Target, UPF0250 protein SO_1163 from Gammaproteobacteria: MLNTKFDELMEFPCAFPFKVVGDAHETLTDRVVAVVQKHAPGDYSPTVKASSKGSYYSVTIRVTVTSKDHIETLYTELANIEGVRRVL

Starting nanobody, numbered sequentially along its chain: QVQLQESGGGLVQPGGSLRLSCAASGLVSRINVVGWFRQAPGKEREFVAMILLIVGVTDYADSVKGRFTISRDNGKNTVYLQMDSLKPEDTAVYYCAATRNLDFDHEDPRDWESWGQGTQVTVSS

Backbone model:
């Protein structure tokens, strides 16, 4: 039996890594965690990497997500954080 | 097992366009991310673009941003790379790649689990 479409078979709950790229500011990680806590309360240990020129931070946070809608909500709300350039 | 087959490469003049296709077959449910890499002669394989299949989120190398668009066709298990405003520096073999790993360095070719055989793109006057 051939597999179905690309995106039909993701099983929930699962750990999903969000990478938030934004302007280099010391509060970025805290703002990211605040948004995640609103939609997925939990204990988080995000990691931060600076771009090679130091203009941007990349914050990676792993969130247990319960549905595709949950993922989409997190992408939307993380992208709304001031100074965030993209969310991956 | 996932198999990837690229198509759509060719010779094009500067400023021209090409659309590459990557058709996936086999255990397609074991893929979460599809991307494109390219390799010019004498250079290392470099990241071009990726798409996260579940929600359609994309990322691009700075050198192609605004000119290339990655997309997917839900019904055909196919990912596309639309390449517009092509430049001689875009000349390379383009490879499709896939992985189930969501927590990875997408710019590192070693973090991708499956690869196509490549399609040549040549941009020359």
């Amino acid at each position: 039996m051939l597999n179905t479409k690309f995106d039909e078979l993701m099983e929930f709950p699962c750990a999903f890594p969000f990478k938030v790229v934004g302007d280099a500011h010391e509060t970025l990680t805290d703002r990211v965690v605040a948004v995640v806590q609103k939609h997925a309360p939990g204990d988080y240990s995000p990691t931060v990497k600076a771009s090679s020129k130091g203009s941007y931070y990349s914050v990676t946070i792993r969130v247990t997500v319960t549905s595709k809608d949950h993922i989409e909500t997190l992408y939307t709300e993380l992208a709304n954080i001031e100074g965030v350039r993209r969310v991956l | 097992q996932v198999q990837l087959q690229e198509s759509g490469g060719g010779l094009v003049q500067p400023g021209g366009s090409l659309r590459l296709s990557c058709a996936a077959s086999g255990l397609v449910s074991r893929i979460n991310v599809v991307g494109w890499f390219r390799q010019a002669p004498g250079k290392e394989r470099e990241f071009v673009a990726m798409i996260l299949l579940i929600v359609g989120v994309t990322d691009y190398a700075d050198s192609v941003k605004g000119r290339f668009t990655i997309s997917r066709d839900n019904g055909k298990n196919t990912v596309y790379l639309q390449m517009d405003s092509l430049k001689p520096e875009d000349t390379a073999v383009y490879y499709c790649a896939a992985t189930r790993n969501l927590d990875f360095d997408h710019e590192d070719p070693r973090d991708w689990e499956s690869w196509g055989q490549g399609t040549q793109v040549t941009v020359s006057s």

All structures and effects on binding described here are computed, not measured.

## Variant 1

S29I, L53N and V55F together are predicted to impair binding severely, so the starting nanobody remains the working design. Originally, binder S29 touches target L9, L53 meets target F6, and V55 rests against target helix residues I71, E72 and Y75. The variant cannot be placed reliably, but added polarity beside F6 or crowding at the helix could be responsible.

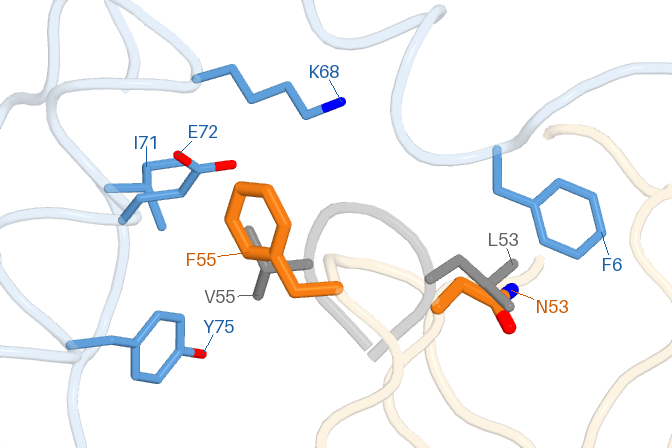
V55F and L53N near target F6, K68, I71, E72 and Y75, with old side chains gray, new ones orange and target residues blue. Each close-up shows one of several predicted models, with close polar atoms joined by dashes; a bond that most other predictions lack is treated as absent in the text.

## Variant 2

With S29Q and V57S, the nanobody scores far below the working design. Binder V57 normally lies against target Y75 and L88, which a small, polar serine would probably cover poorly. No dependable complex emerges, and the longer glutamine near target L9 may also contribute.

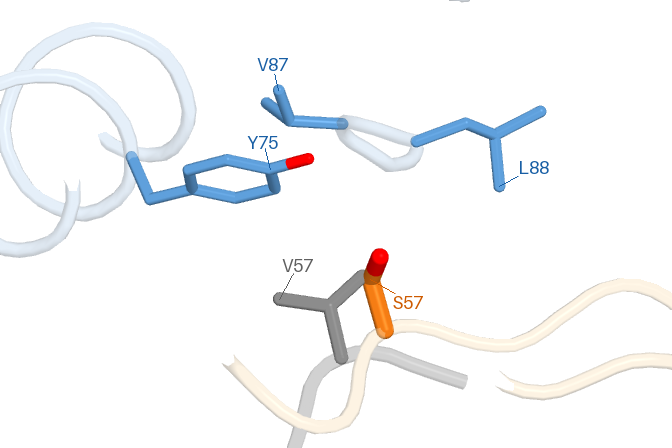
V57S beside target Y75, V87 and L88.

## Variant 3

V28I, L52I and D103G are predicted to be tolerated, but are not retained. Binder residue 28 shifts from target F6 to T4 and L9, and residue 52 from target F16 and Y75 to L88. Glycine at 103 removes a salt bridge to target R62, which appears dispensable, although a new hydrogen bond from binder N74 to target D7 may compensate.

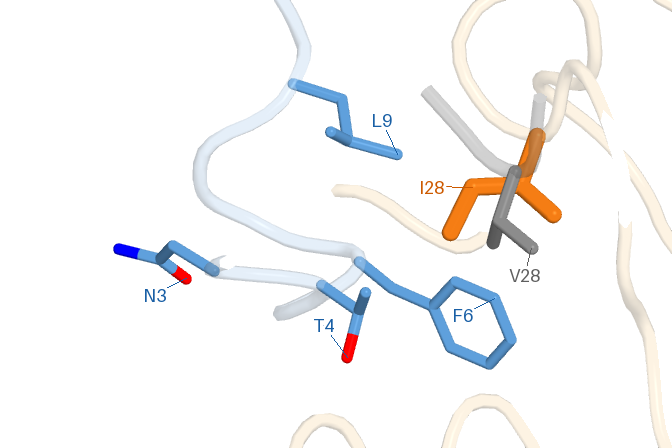
V28I among target N3, T4, F6 and L9.

## Variant 4

I54N with D103T is predicted to be highly damaging. The model finds no convincing bound arrangement. Since losing the binder's D103 salt bridge is tolerated in variant 3, suspicion falls on I54N, which puts a polar amide where isoleucine meets target M10, F16 and K68.

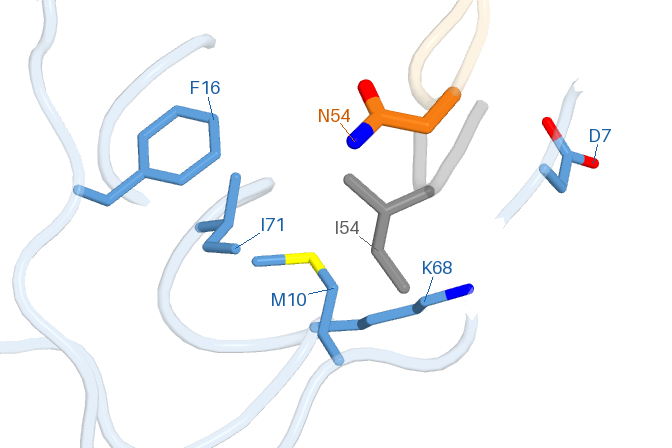
I54N near target M10, F16, K68 and I71.

## Variant 5

G26F and L102I are predicted to weaken binding. Binder F26 reaches target F6 while binder V28 loses it, suggesting that one contact merely replaces another. Binder I102 still meets target F16 and P17, so the contacts do not clearly explain the decline.

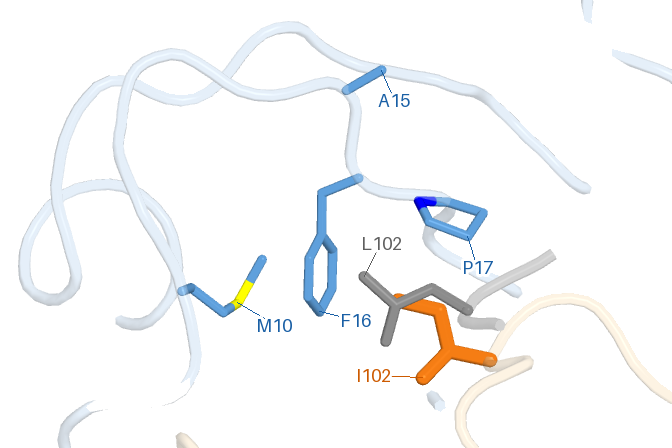
L102I beside target M10, A15, F16 and P17.

## Variant 6

The combination of N101S, D108N and D111E scores level with the working design and is not kept. None of these CDR3 positions engages the target consistently, before or after, which fits the neutral result.

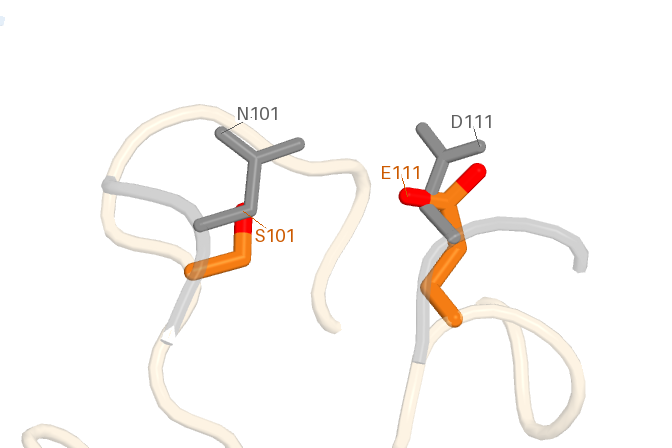
N101S and D111E, with no target residue close enough to draw.

## Variant 7

L53G and G56S make binding less likely, by the model. Glycine removes the leucine that meets target F6, and binder A24 and V28 lose that ring too, while binder L52 leaves target F16. Binder position 56 makes no lasting contact either way, so disrupted packing around F6 is the likelier cause.

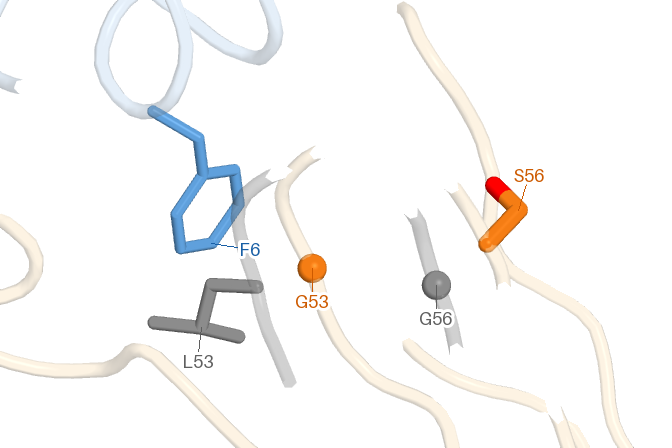
L53G and G56S with target F6.

## Variant 8

Together, L27I, L53F and I54D are predicted to weaken binding greatly. No trustworthy structure results. Aspartate would bring a charge against nonpolar target M10 and F16, where shedding water is costly, though extra bulk beside target F6 may also matter.

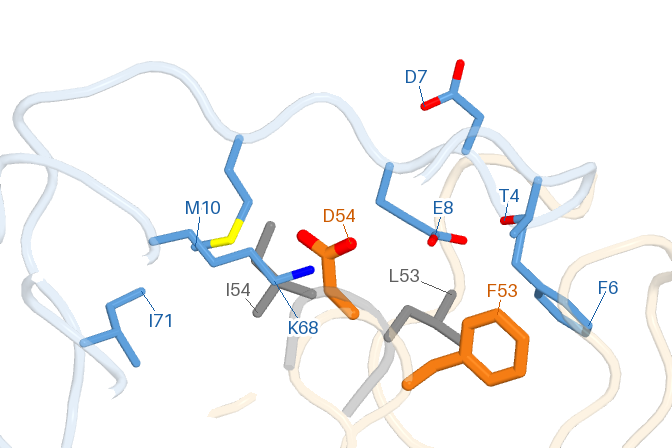
I54D and L53F near target F6, D7, M10 and K68.

## Variant 9

The variant carrying L27Y, V55F and D59Y scores far below the working design. Its placement is uncertain. Tyrosine cannot reproduce the salt bridge from binder D59 to target R86, and phenylalanine at 55 may again crowd the target helix.

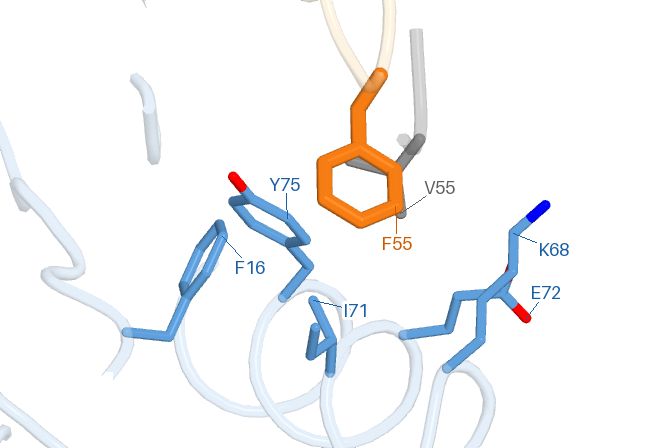
V55F beside target I71, E72 and Y75.

## Variant 10

A large loss of binding is predicted for L27F, L53W and D59G. The complex cannot be modelled with confidence. Tryptophan may be too large beside target F6, while glycine gives up the side chain that meets target R86 and L88.

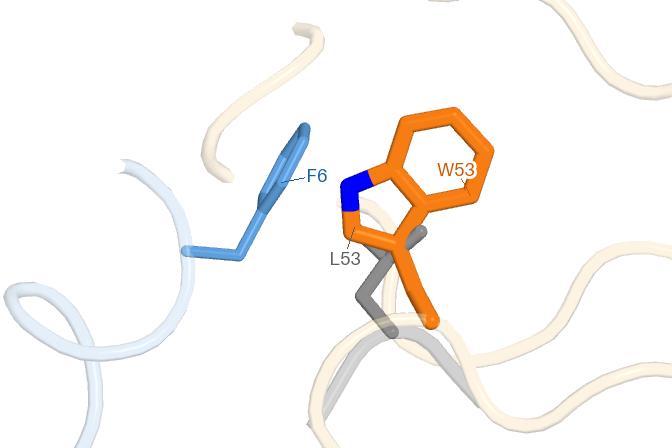
L53W next to target F6.

## Variant 11

V33A and N101S are predicted to be tolerated, and the working design stays unchanged. Neither position holds a steady contact. Binder L52 loses target F16 and Y75, and binder V55 loses target I71, suggesting some latitude in this packing.

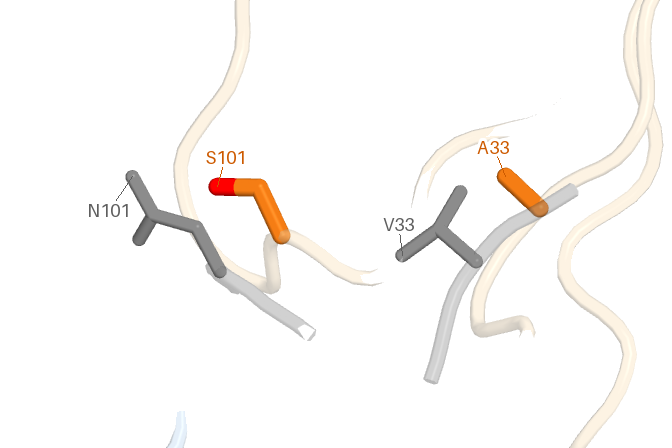
V33A and N101S, with no target residue within drawing range.

## Variant 12

V33Y, V34M and D111Y are predicted to improve binding, and all enter the working design. Binder M34 reaches target F6, which the shorter valine does not, while neither tyrosine makes a stable contact. Binder V28 also gains target T4, and I54 gains target I71. Flexible methionine fitting against the aromatic ring is a plausible explanation, although that edit is not tested alone.

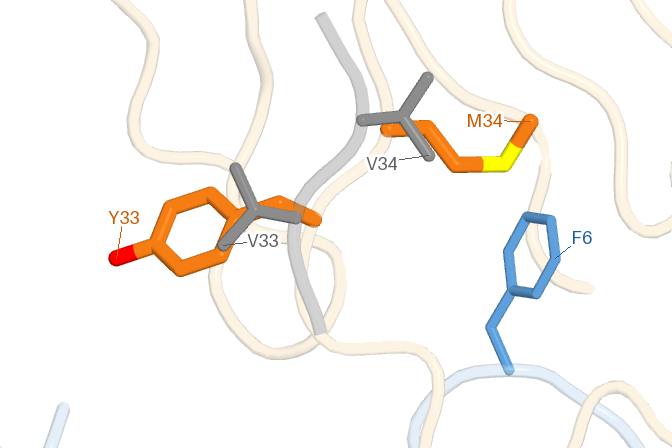
V34M and V33Y with target F6.

## Variant 13

Adding G26Y, L27R and L52M is predicted to impair binding. Binder M52 keeps target F16 and Y75, and R27 only grazes the target's N terminus. Binder Y26 lies against target T4 and L9 and hydrogen-bonds to the T4 backbone. These gains may be outweighed nearby, where binder A24 and V28 lose packing and N77 loses its hydrogen bond to the target F6 backbone.

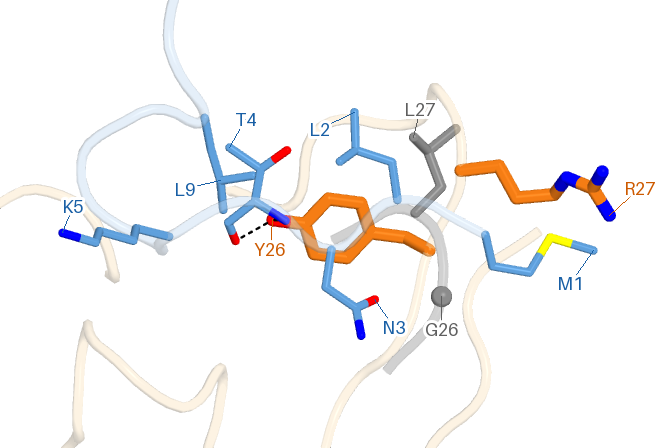
G26Y and L27R near target M1, L2, T4 and L9.

## Variant 14

L53F with V57L scores below the working design. Both larger side chains keep their target partners, F6 for position 53 and Y75 and L88 for position 57. However, binder N74 leaves F6 and binder N77 loses its hydrogen bond to the target T4 backbone, hinting that added bulk disturbs the framework's fit.

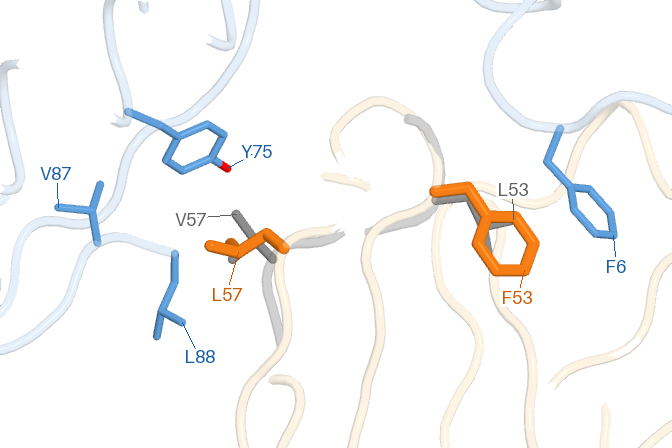
V57L and L53F with target F6, Y75, V87 and L88.

## Variant 15

Pairing L53F with L102Q is predicted to be severely damaging. Binder F53 still meets target F6, but Q102 keeps only target P17 and loses F16. A new hydrogen bond from binder H106 to target K19 does not rescue the variant. The drop exceeds that of variant 14, suggesting that this target strand favors a nonpolar partner.

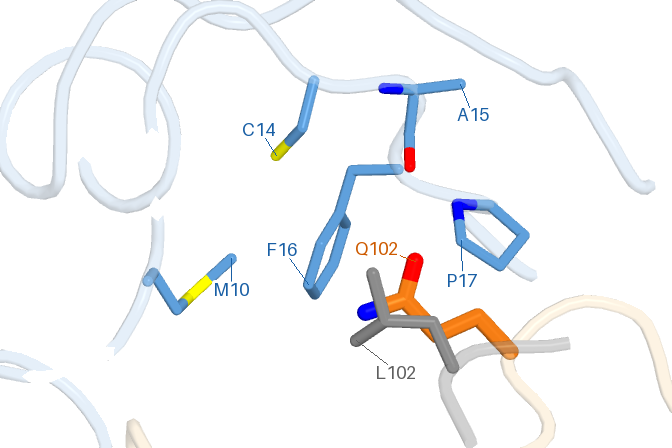
L102Q beside target A15, F16 and P17.

## Variant 16

By the model, L53F, I54V and D59N make the nanobody much less likely to bind. Neutral N59 still touches target L88 but loses the salt bridge to target R86, and the shorter V54 no longer reaches target D7. Framework contacts with target F6 also recede. The lost charge may matter, but its effect cannot be separated from the other edits.

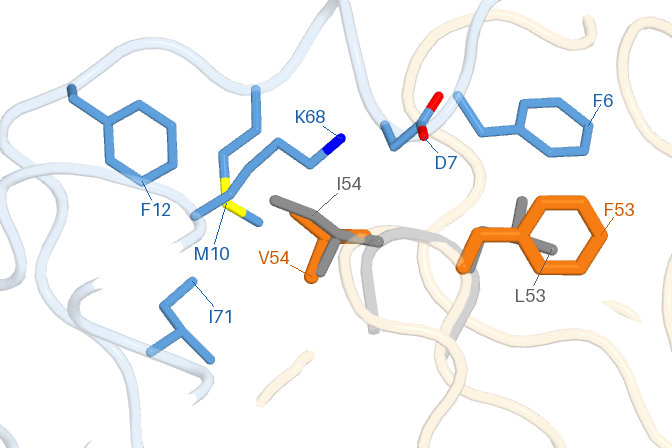
I54V and L53F among target F6, D7, M10, K68 and I71.

## Variant 17

D103G and H106F are predicted to be advantageous, and both join the working design. The salt bridge to target R62 disappears and binder F106 makes no persistent contact, yet the unedited binder F104 now settles against target P17, F18 and K19. The loop may rearrange to present this ring. D103G brings no net gain in variant 3, so glycine alone cannot be credited.

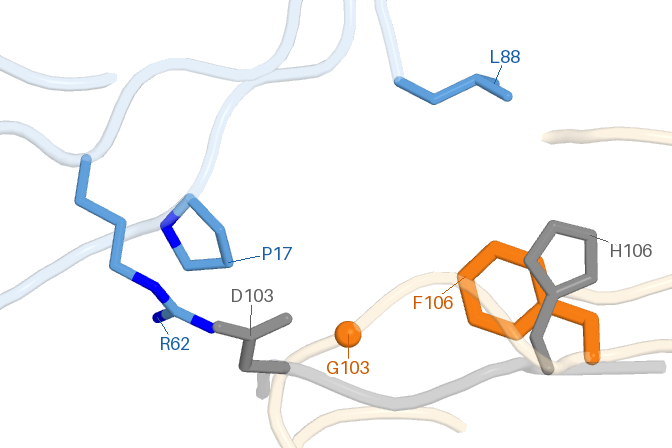
D103G and H106F near target P17, R62 and L88.

## Variant 18

S29F and V57Y are predicted to weaken binding sharply. Binder F29 meets target L9 and Y57 hydrogen-bonds to the target V87 backbone. Meanwhile, binder V55, D59 and F104 lose their packing against target Y75, L88 and P17, respectively. The larger rings may gain their contacts by displacing the rest of the interface.

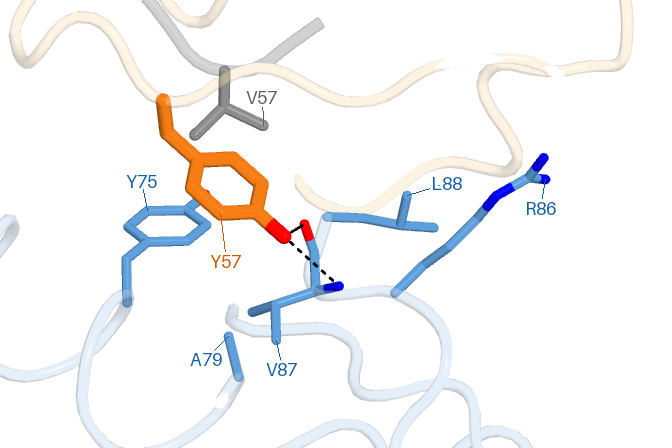
V57Y beside target Y75, R86, V87 and L88.

## Variant 19

G26S with S29A leaves predicted binding essentially unchanged and is not adopted. Neither small side chain engages the target steadily. Around target F6, contacts gained by binder R72 and N74 may offset those lost by binder A24 and N77.

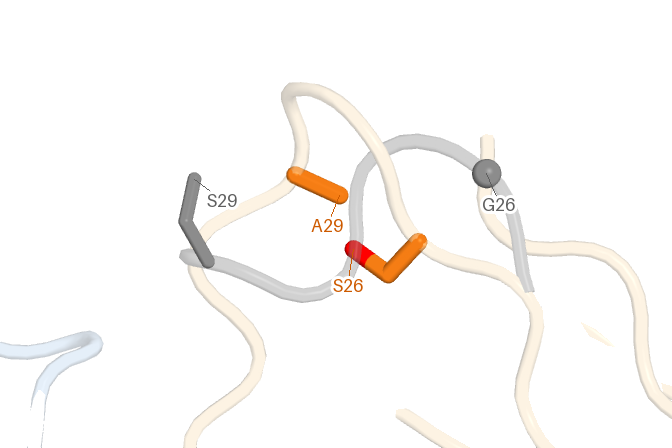
S29A and G26S, with the old binder overlaid on the new pose and no target residue near enough to draw.

## Final design

The best design is variant 17, which carries V33Y, V34M, D103G, H106F and D111Y and scores far above the starting nanobody.

Final sequence: QVQLQESGGGLVQPGGSLRLSCAASGLVSRINYMGWFRQAPGKEREFVAMILLIVGVTDYADSVKGRFTISRDNGKNTVYLQMDSLKPEDTAVYYCAATRNLGFDFEDPRYWESWGQGTQVTVSS

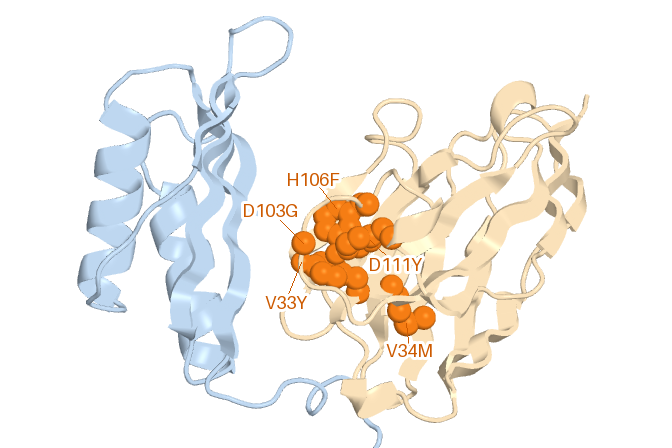
The final complex, with the target pale blue, the binder pale orange and side chains that differ from the start as orange spheres.

## What the predictions favor

The predictions favor closely fitted nonpolar side chains. Target F6 is surrounded by binder A24, M34 and L53, together with framework N74 and N77, which also supply hydrogen bonds. Aliphatic I54, V55 and V57 cover the target helix from K68 to Y75 and nearby M10 and L88, while acidic D59 pairs with target R86. In CDR3, hydrophobic L102 and aromatic F104 cover the target strand from F16 to K19. The salt bridge to target R62 appears expendable.

Because edits come in groups, preferences at single positions remain inferences. The predictions argue against polar residues at binder positions 53, 54, 57 and 102, against removing the side chain at 53, and against losing the charge at 59. They also favor small residues at 26 and 29 and no extra bulk at 53, 55 or 57, even where a larger side chain offers a new contact.